# Side-chain edits at a nanobody interface with an archease protein

The target is an archease domain-containing protein from Synergistales.

Target sequence: MPWKELPHTADAGLEIEADSAEGLVLESAKALYSFMFGEFSDLKPDQEDTIKIESLDLLELFVSWLNELLYIYDVRERIFYPRDVSIDLQGMRLSVNGNLCIPPKPVRAIKAVTYGSAEITTKPTWRFRVYLDL

Starting nanobody, numbered sequentially along the chain: QVQLVETGGGLVQPGGSLRLSCAASGFNFALSQMGWARQVPGKGLEWVSYISYKGSTYYQDSVKGRFTISRDNAKSTVYLQMNSLKPEDTAVYYCATFYHEDDTNVVKLSWGQGTQVTVSS

This is the structural model for those sequences.
Amino acid sequence: MPWKELPHTADAGLEIEADSAEGLVLESAKALYSFMFGEFSDLKPDQEDTIKIESLDLLELFVSWLNELLYIYDVRERIFYPRDVSIDLQGMRLSVNGNLCIPPKPVRAIKAVTYGSAEITTKPTWRFRVYLDL
Amino acid sequence: QVQLVETGGGLVQPGGSLRLSCAASGFNFALSQMGWARQVPGKGLEWVSYISYKGSTYYQDSVKGRFTISRDNAKSTVYLQMNSLKPEDTAVYYCATFYHEDDTNVVKLSWGQGTQVTVSS
């Protein structure tokens, strides 16, 4: 399991680990969806789509990535299943190709992915720790 | 065309207060994350605060407990209430929006022109 739920007093936390920035994008999405939906069958891809995000720094880029997944769920009533990741670490831009799918039944609601106490480190592996506002 | 217009900056003594306003147009304000960043003299641009479209807030550690971000969707306006101001808060403050291009999942980051805040005795 490349992620775990962190101990907390009021909010849930996630910690994700991967061998690359692109892997961290993919694994963080899996962690968020596992938290929101629990165990579910594989989603059948249908409509293709692309997420693109601009940011000032690395931490904000990854938090924005997860908040965009929440946005698509909350506002467009869809799950974005990522397929291909391109990340520009110099320009702080993310581009992800994937598919929109009908979401599973949720087991938890999330108001936002927060920046508070969030952390991203890149050595010895890529690690992203983040907290959820429920 | 996206527009963000900041007002409310100025000169204030240490311990004073200011309220910044940012009037927004040209995008769906109610569904956008809004934020404030600042350019401190001799340093790069840094994030100060965000507010999500559902009202969830974030503050950098140096302003936490002193600054409050809020939004009024009916007026398409985001605010930054700055209390207990310190000389270190001297910066140009920029309003920012993370908005979606039309019906896409492309998130753009756009900026206002900035408003100067100067904290000096």

All structures and effects on binding described here are computed, reflecting how a structure prediction model judges the interface, and none is measured.

1. The first round makes Y58P in the nanobody's CDR2 and L109I in CDR3. Y58 rests against target Y115 and G116, and L109 against target S55. The variant ranks lower than the starting design, which remains the parent, the best design so far. P58 keeps only Y115, I109 shifts to target E54, and hydrogen bonds from binder Q33 and K54 disappear. Proline may disturb the local backbone, although the edits cannot be separated.

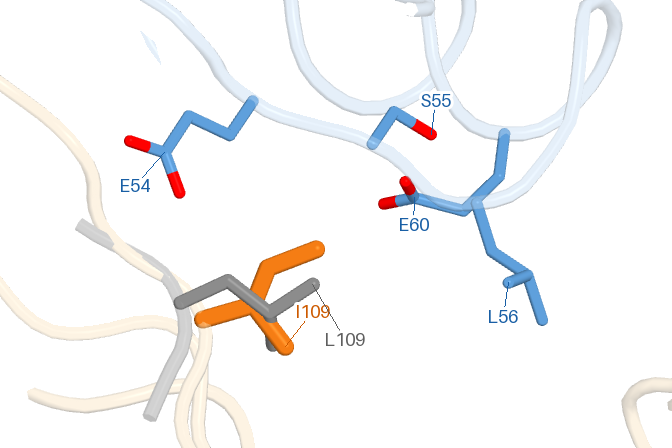
L109I beside target E54, S55 and L56, with the old side chain gray, the new one orange and target residues blue. Throughout, dashed lines are the polar contacts of just the one model drawn; a bond that most other predictions lack is treated as absent in the text.

2. L31M changes a CDR1 contact with target V75, while H100L replaces a CDR3 histidine that hydrogen-bonds to target E68 and lies against E68 and Y71. The predicted effect is strongly negative. The nanobody can no longer be placed reliably, so its contacts are unknown. Leucine's inability to hydrogen-bond to E68 is a plausible cause.

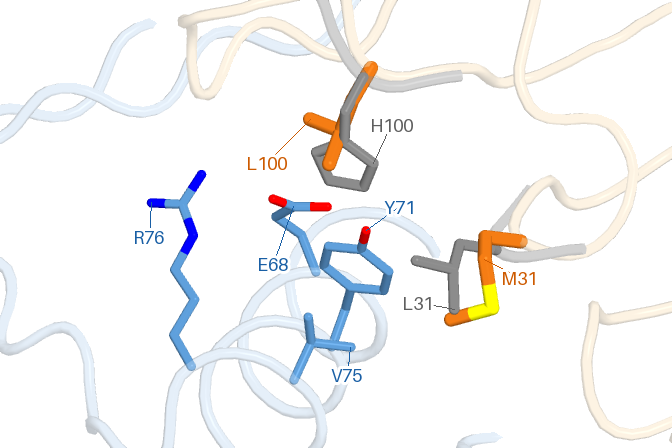
H100L and L31M with target E68, Y71, V75 and R76.

3. Y50H and S56P both alter CDR2, where Y50 touches target E60 and Y115 and S56 hydrogen-bonds to target D133. The ranking is essentially unchanged, and the parent stays. H50 retains Y115, while P56 lies against target K111, A112 and D133. This new packing may offset the lost interactions.

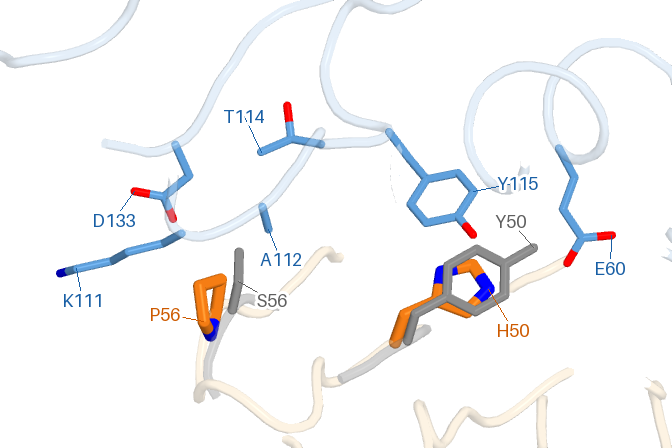
S56P and Y50H near target E60, K111, A112, Y115 and D133.

4. In CDR3, N105S accompanies L109F. N105 hydrogen-bonds to target D49 and R76 and nestles against I51, I72 and R76; L109 meets target S55. The predicted effect is neutral, and neither edit is kept. Serine preserves the hydrogen bonds with less packing, whereas F109 spreads across target E54, S55 and L56, so loss and gain may cancel.

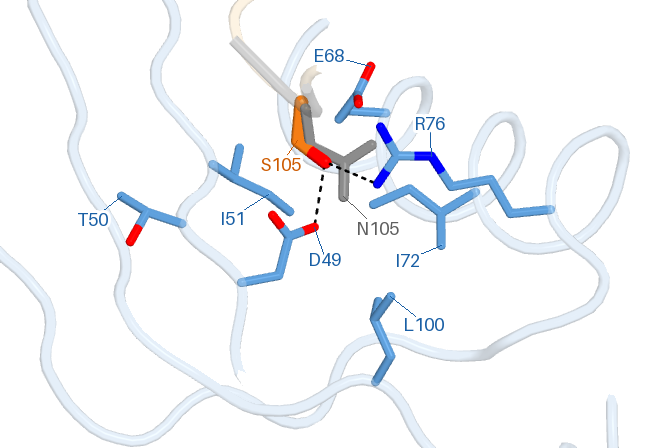
N105S among target D49, I51, I72 and R76.

5. L31F enlarges the CDR1 residue touching target V75, and S52D puts a charge where CDR2 grazes target A112. This design ranks lower. F31 meets target Y71 instead, D52 gains nothing, and binder S56 loses its hydrogen bond to target D133. An added carboxylate in the region of D133 may be unfavorable.

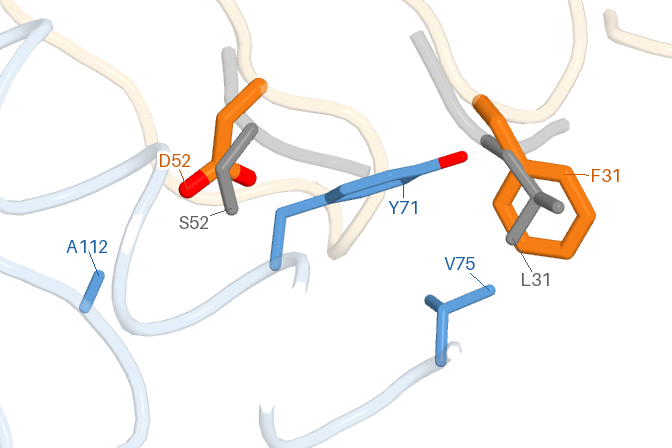
L31F and S52D with target Y71, V75 and A112.

6. Y50S removes the ring lying on target E60 and Y115, while S56R replaces the serine bonded to target D133. The predicted effect is negative. R56 forms a salt bridge with D133, but S50 scarcely reaches Y115, and binder K54 and Y58 each lose some packing. The charge pair apparently cannot repay these losses.

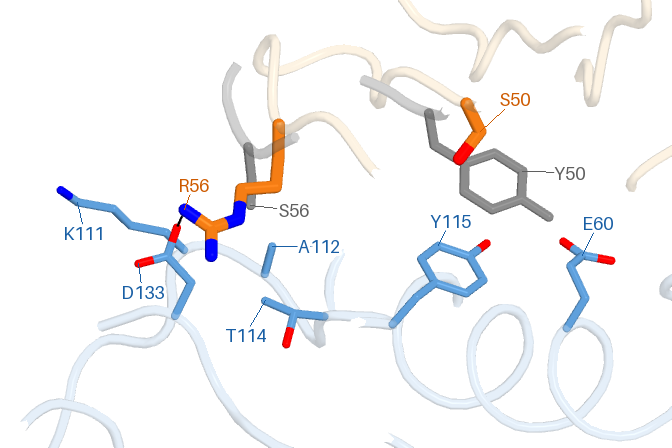
S56R and Y50S beside target E60, Y115 and D133.

7. Y53I and Y58H exchange CDR2 tyrosines. Y53 contacts target Y71 and V75 and hydrogen-bonds to D74, while Y58 covers target Y115 and G116. The pair ranks below the parent. I53 only brushes Y71, and H58 sits against target T114 and Y115. Losing the reach and hydroxyl of Y53 is a likely cost.

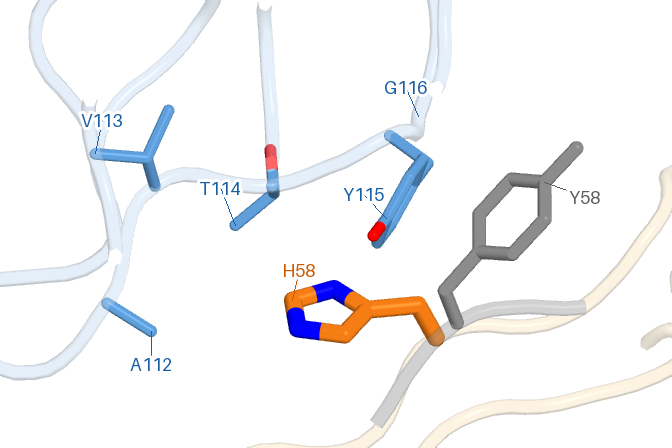
Y58H near target T114, Y115 and G116.

8. Y58W enlarges the ring over target Y115 and G116, and V106I extends a CDR3 side chain touching target K52. The variant ranks about level with the parent and is not kept. W58 holds Y115 without G116, and I106 still meets K52, suggesting that both positions tolerate conservative changes.

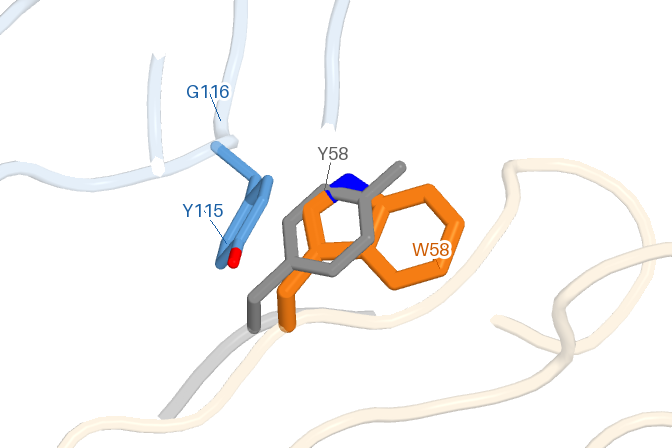
Y58W with target Y115 and G116.

9. D102T alters a CDR3 residue with no persistent target contact. Its companion, V107I, changes one that pairs with the backbone of target K52 and fits against I53 and E68. The predicted effect is negative. I107 keeps these contacts and T102 makes no lasting ones, but binder T104 loses its backbone bond to target R76. Added bulk or altered loop shape may be responsible.

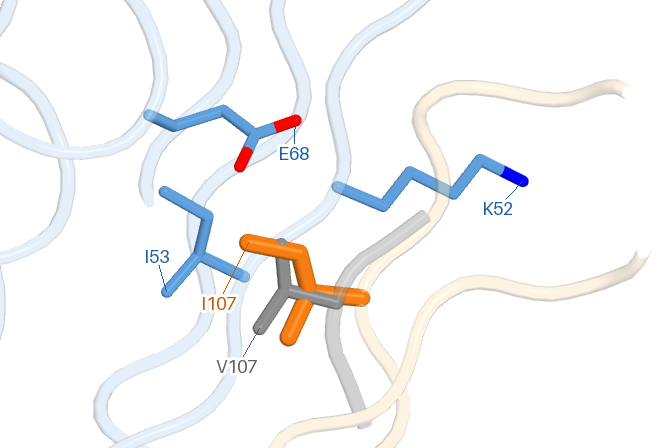
V107I beside target K52, I53 and E68.

10. Y53S and F98G remove aromatic rings, one from CDR2 at target Y71, D74 and V75, the other from CDR3 at target E60. The design ranks far lower. Neither replacement maintains contact with the target. Such small residues probably leave gaps, and glycine may also loosen CDR3.

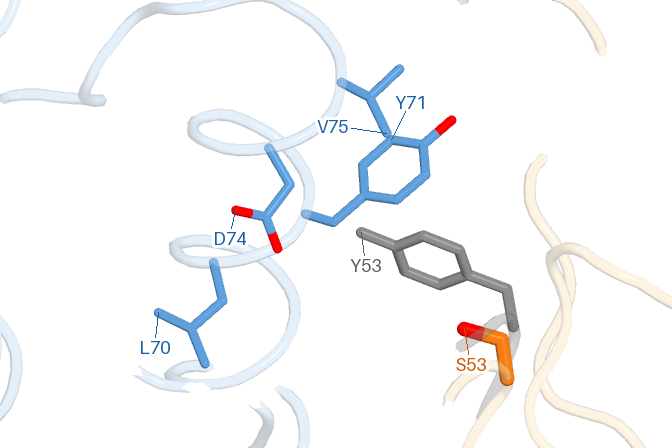
Y53S near target Y71, D74 and V75.

11. Q33E charges a CDR1 residue that hydrogen-bonds to target Y115, and V107I again adds bulk against target I53 and E68. Together they rank lower. E33 disengages, while I107 keeps its packing and adds a backbone bond to target E54. The lost Y115 bond may matter, though the shared result with round 9 also casts suspicion on V107I.

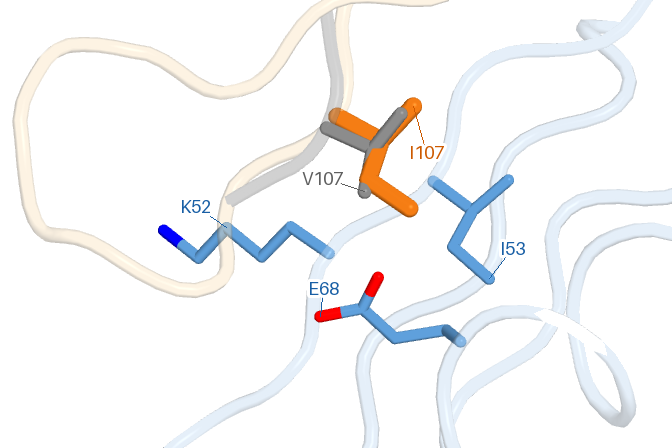
V107I with target K52, I53 and E68.

12. N105H places a ring where asparagine bonds to target D49 and R76 beside I51 and I72, and L109I changes the contact with target S55. The predicted effect is positive, and both edits pass into the new parent. H105 keeps the hydrogen bonds and trades packing against R76 for target L100; I109 adds target E54. Histidine plausibly suits this partly polar, partly hydrophobic site, but its contribution is not isolated.

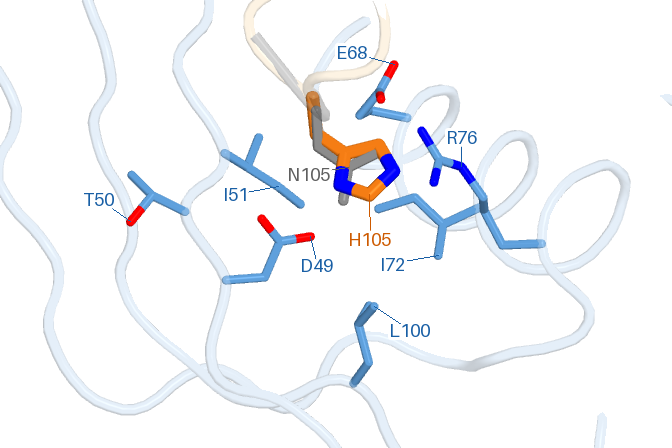
N105H among target D49, I51, I72, R76 and L100.

13. L31V shortens a residue that now only skims target Y71, while V106W puts a large ring at the contact with target K52. The variant ranks lower than the new parent. V31 meets Y71 and W106 adds a hydrogen bond to target E54, yet binder K54, D103 and H105 lose interactions with target K111, R76 and L100, respectively. Accommodating tryptophan may shift the wider interface.

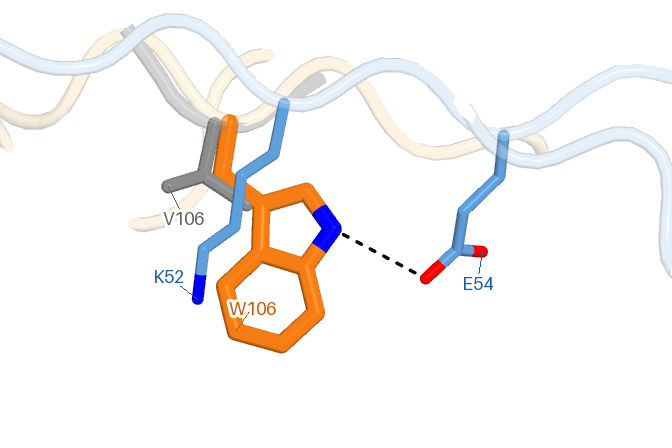
V106W beside target K52 and E54.

14. L31N makes the glancing contact with target Y71 polar, and Y53L replaces the tyrosine that touches Y71 and bonds to target D74. A large negative effect is predicted. Both new residues lie against Y71, but position 53 loses its D74 bond. With rounds 7 and 10, this suggests that the site favors tyrosine's ring and hydroxyl, although Y53 is never edited alone.

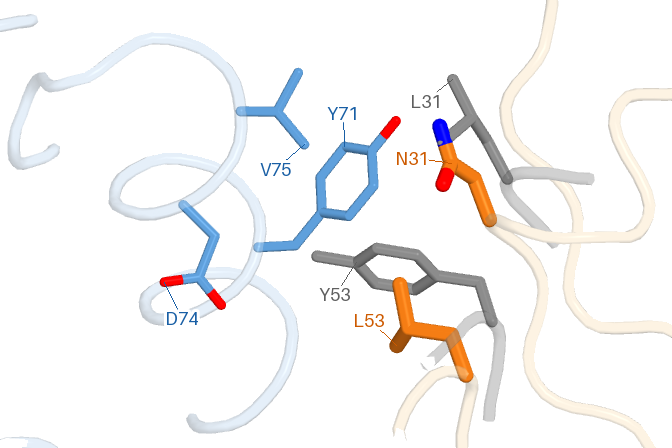
Y53L and L31N with target Y71, D74 and V75.

15. H105Y enlarges the ring bonded to target D49 and R76, and I109N puts an amide where isoleucine meets target E54 and S55. The result ranks lower. Y105 packs broadly but forms neither side-chain hydrogen bond, and N109 makes only faint contact. Extra packing at 105 seems insufficient to cover these losses.

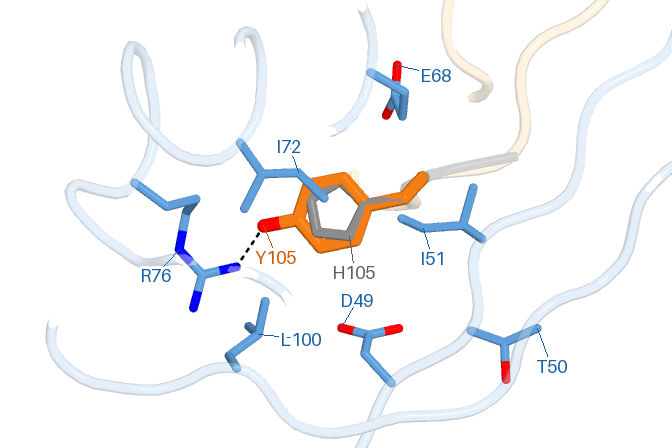
H105Y among target D49, I51, I72, R76 and L100.

16. F98K puts a positive charge where phenylalanine lies against target E60, alongside V106I at target K52. This design ranks higher and becomes the parent. K98 forms a salt bridge with E60 and hydrogen-bonds to target S64 and the E54 backbone. Binder Q33 also gains a bond to E60, while I106 simply keeps K52. Lysine's match to this acidic, polar patch is the likelier explanation, since V106I was part of a neutral pair in round 8.

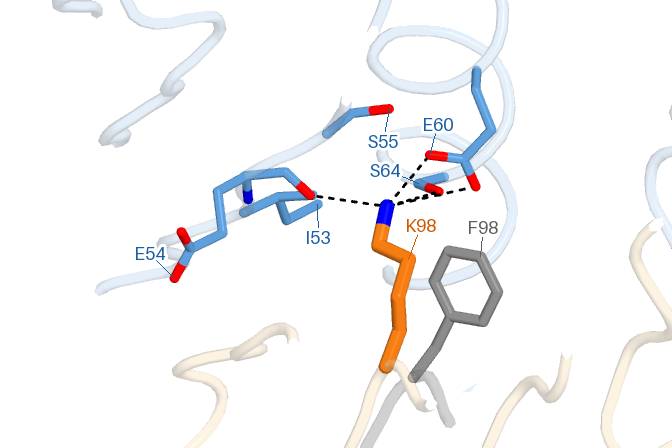
F98K near target E54, S55, E60 and S64.

17. Q33E changes the glutamine now bonded to target E60 and Y115, and I109L restores leucine against target E54 and S55. The predicted effect is positive, and both edits are kept. E33 has no stable target contact, but L109 reaches target L56 and bonds through its backbone to E54. Binder S56, K98 and V107 gain hydrogen bonds to target D133, S55 and E54, respectively. Better seating of CDR3 may be responsible; the contacts show no direct benefit from E33, which was part of a lower-ranking pair in round 11.

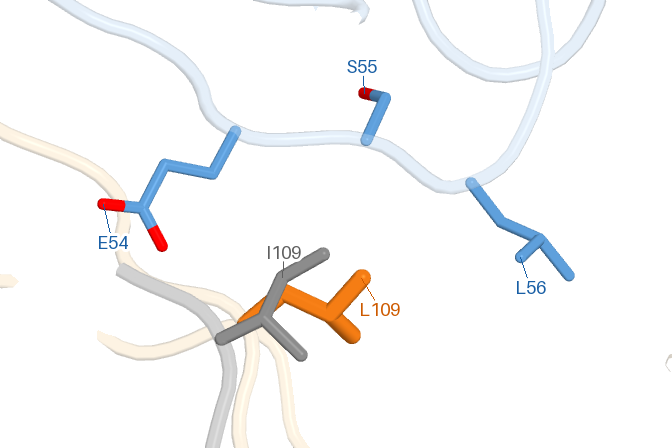
I109L beside target E54, S55 and L56.

The best design overall comes from round 17 and differs from the start by Q33E, F98K, N105H and V106I. It ranks far higher than the starting nanobody, and its interface is predicted with confidence.

Final sequence: QVQLVETGGGLVQPGGSLRLSCAASGFNFALSEMGWARQVPGKGLEWVSYISYKGSTYYQDSVKGRFTISRDNAKSTVYLQMNSLKPEDTAVYYCATKYHEDDTHIVKLSWGQGTQVTVSS

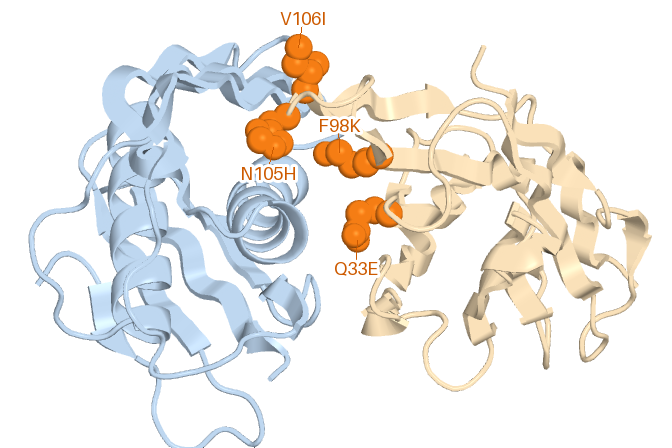
The final complex, with the target pale blue, the binder pale orange and side chains that differ from the start as orange spheres.

The predictions favor a binder whose CDR3 pairs with the target backbone at K52 and E54 and answers nearby acidic residues with suitable partners. Lysine at binder position 98 meets target E60, histidine at 100 meets E68, and lysine at 108 meets E54. Position 105 appears to need hydrogen bonding to target D49 and R76, which histidine combines with packing against I51 and I72. Modest aliphatic side chains suit the positions between and beyond: valine or isoleucine at 106, valine at 107 and leucine at 109. The unedited framework residues L45, W47 and W111 cover target L56.

In CDR2, the favored arrangement has tyrosine at 53 against target Y71 and D74, lysine at 54 paired with D74, and aromatic rings at 50 and 58 against target Y115. Because all edits come in pairs, these preferences are inferences. The predictions argue against stripping the CDR2 rings, giving up the hydrogen bonds at binder positions 53, 100 or 105, placing glycine at 98 or tryptophan at 106, and enlarging 107.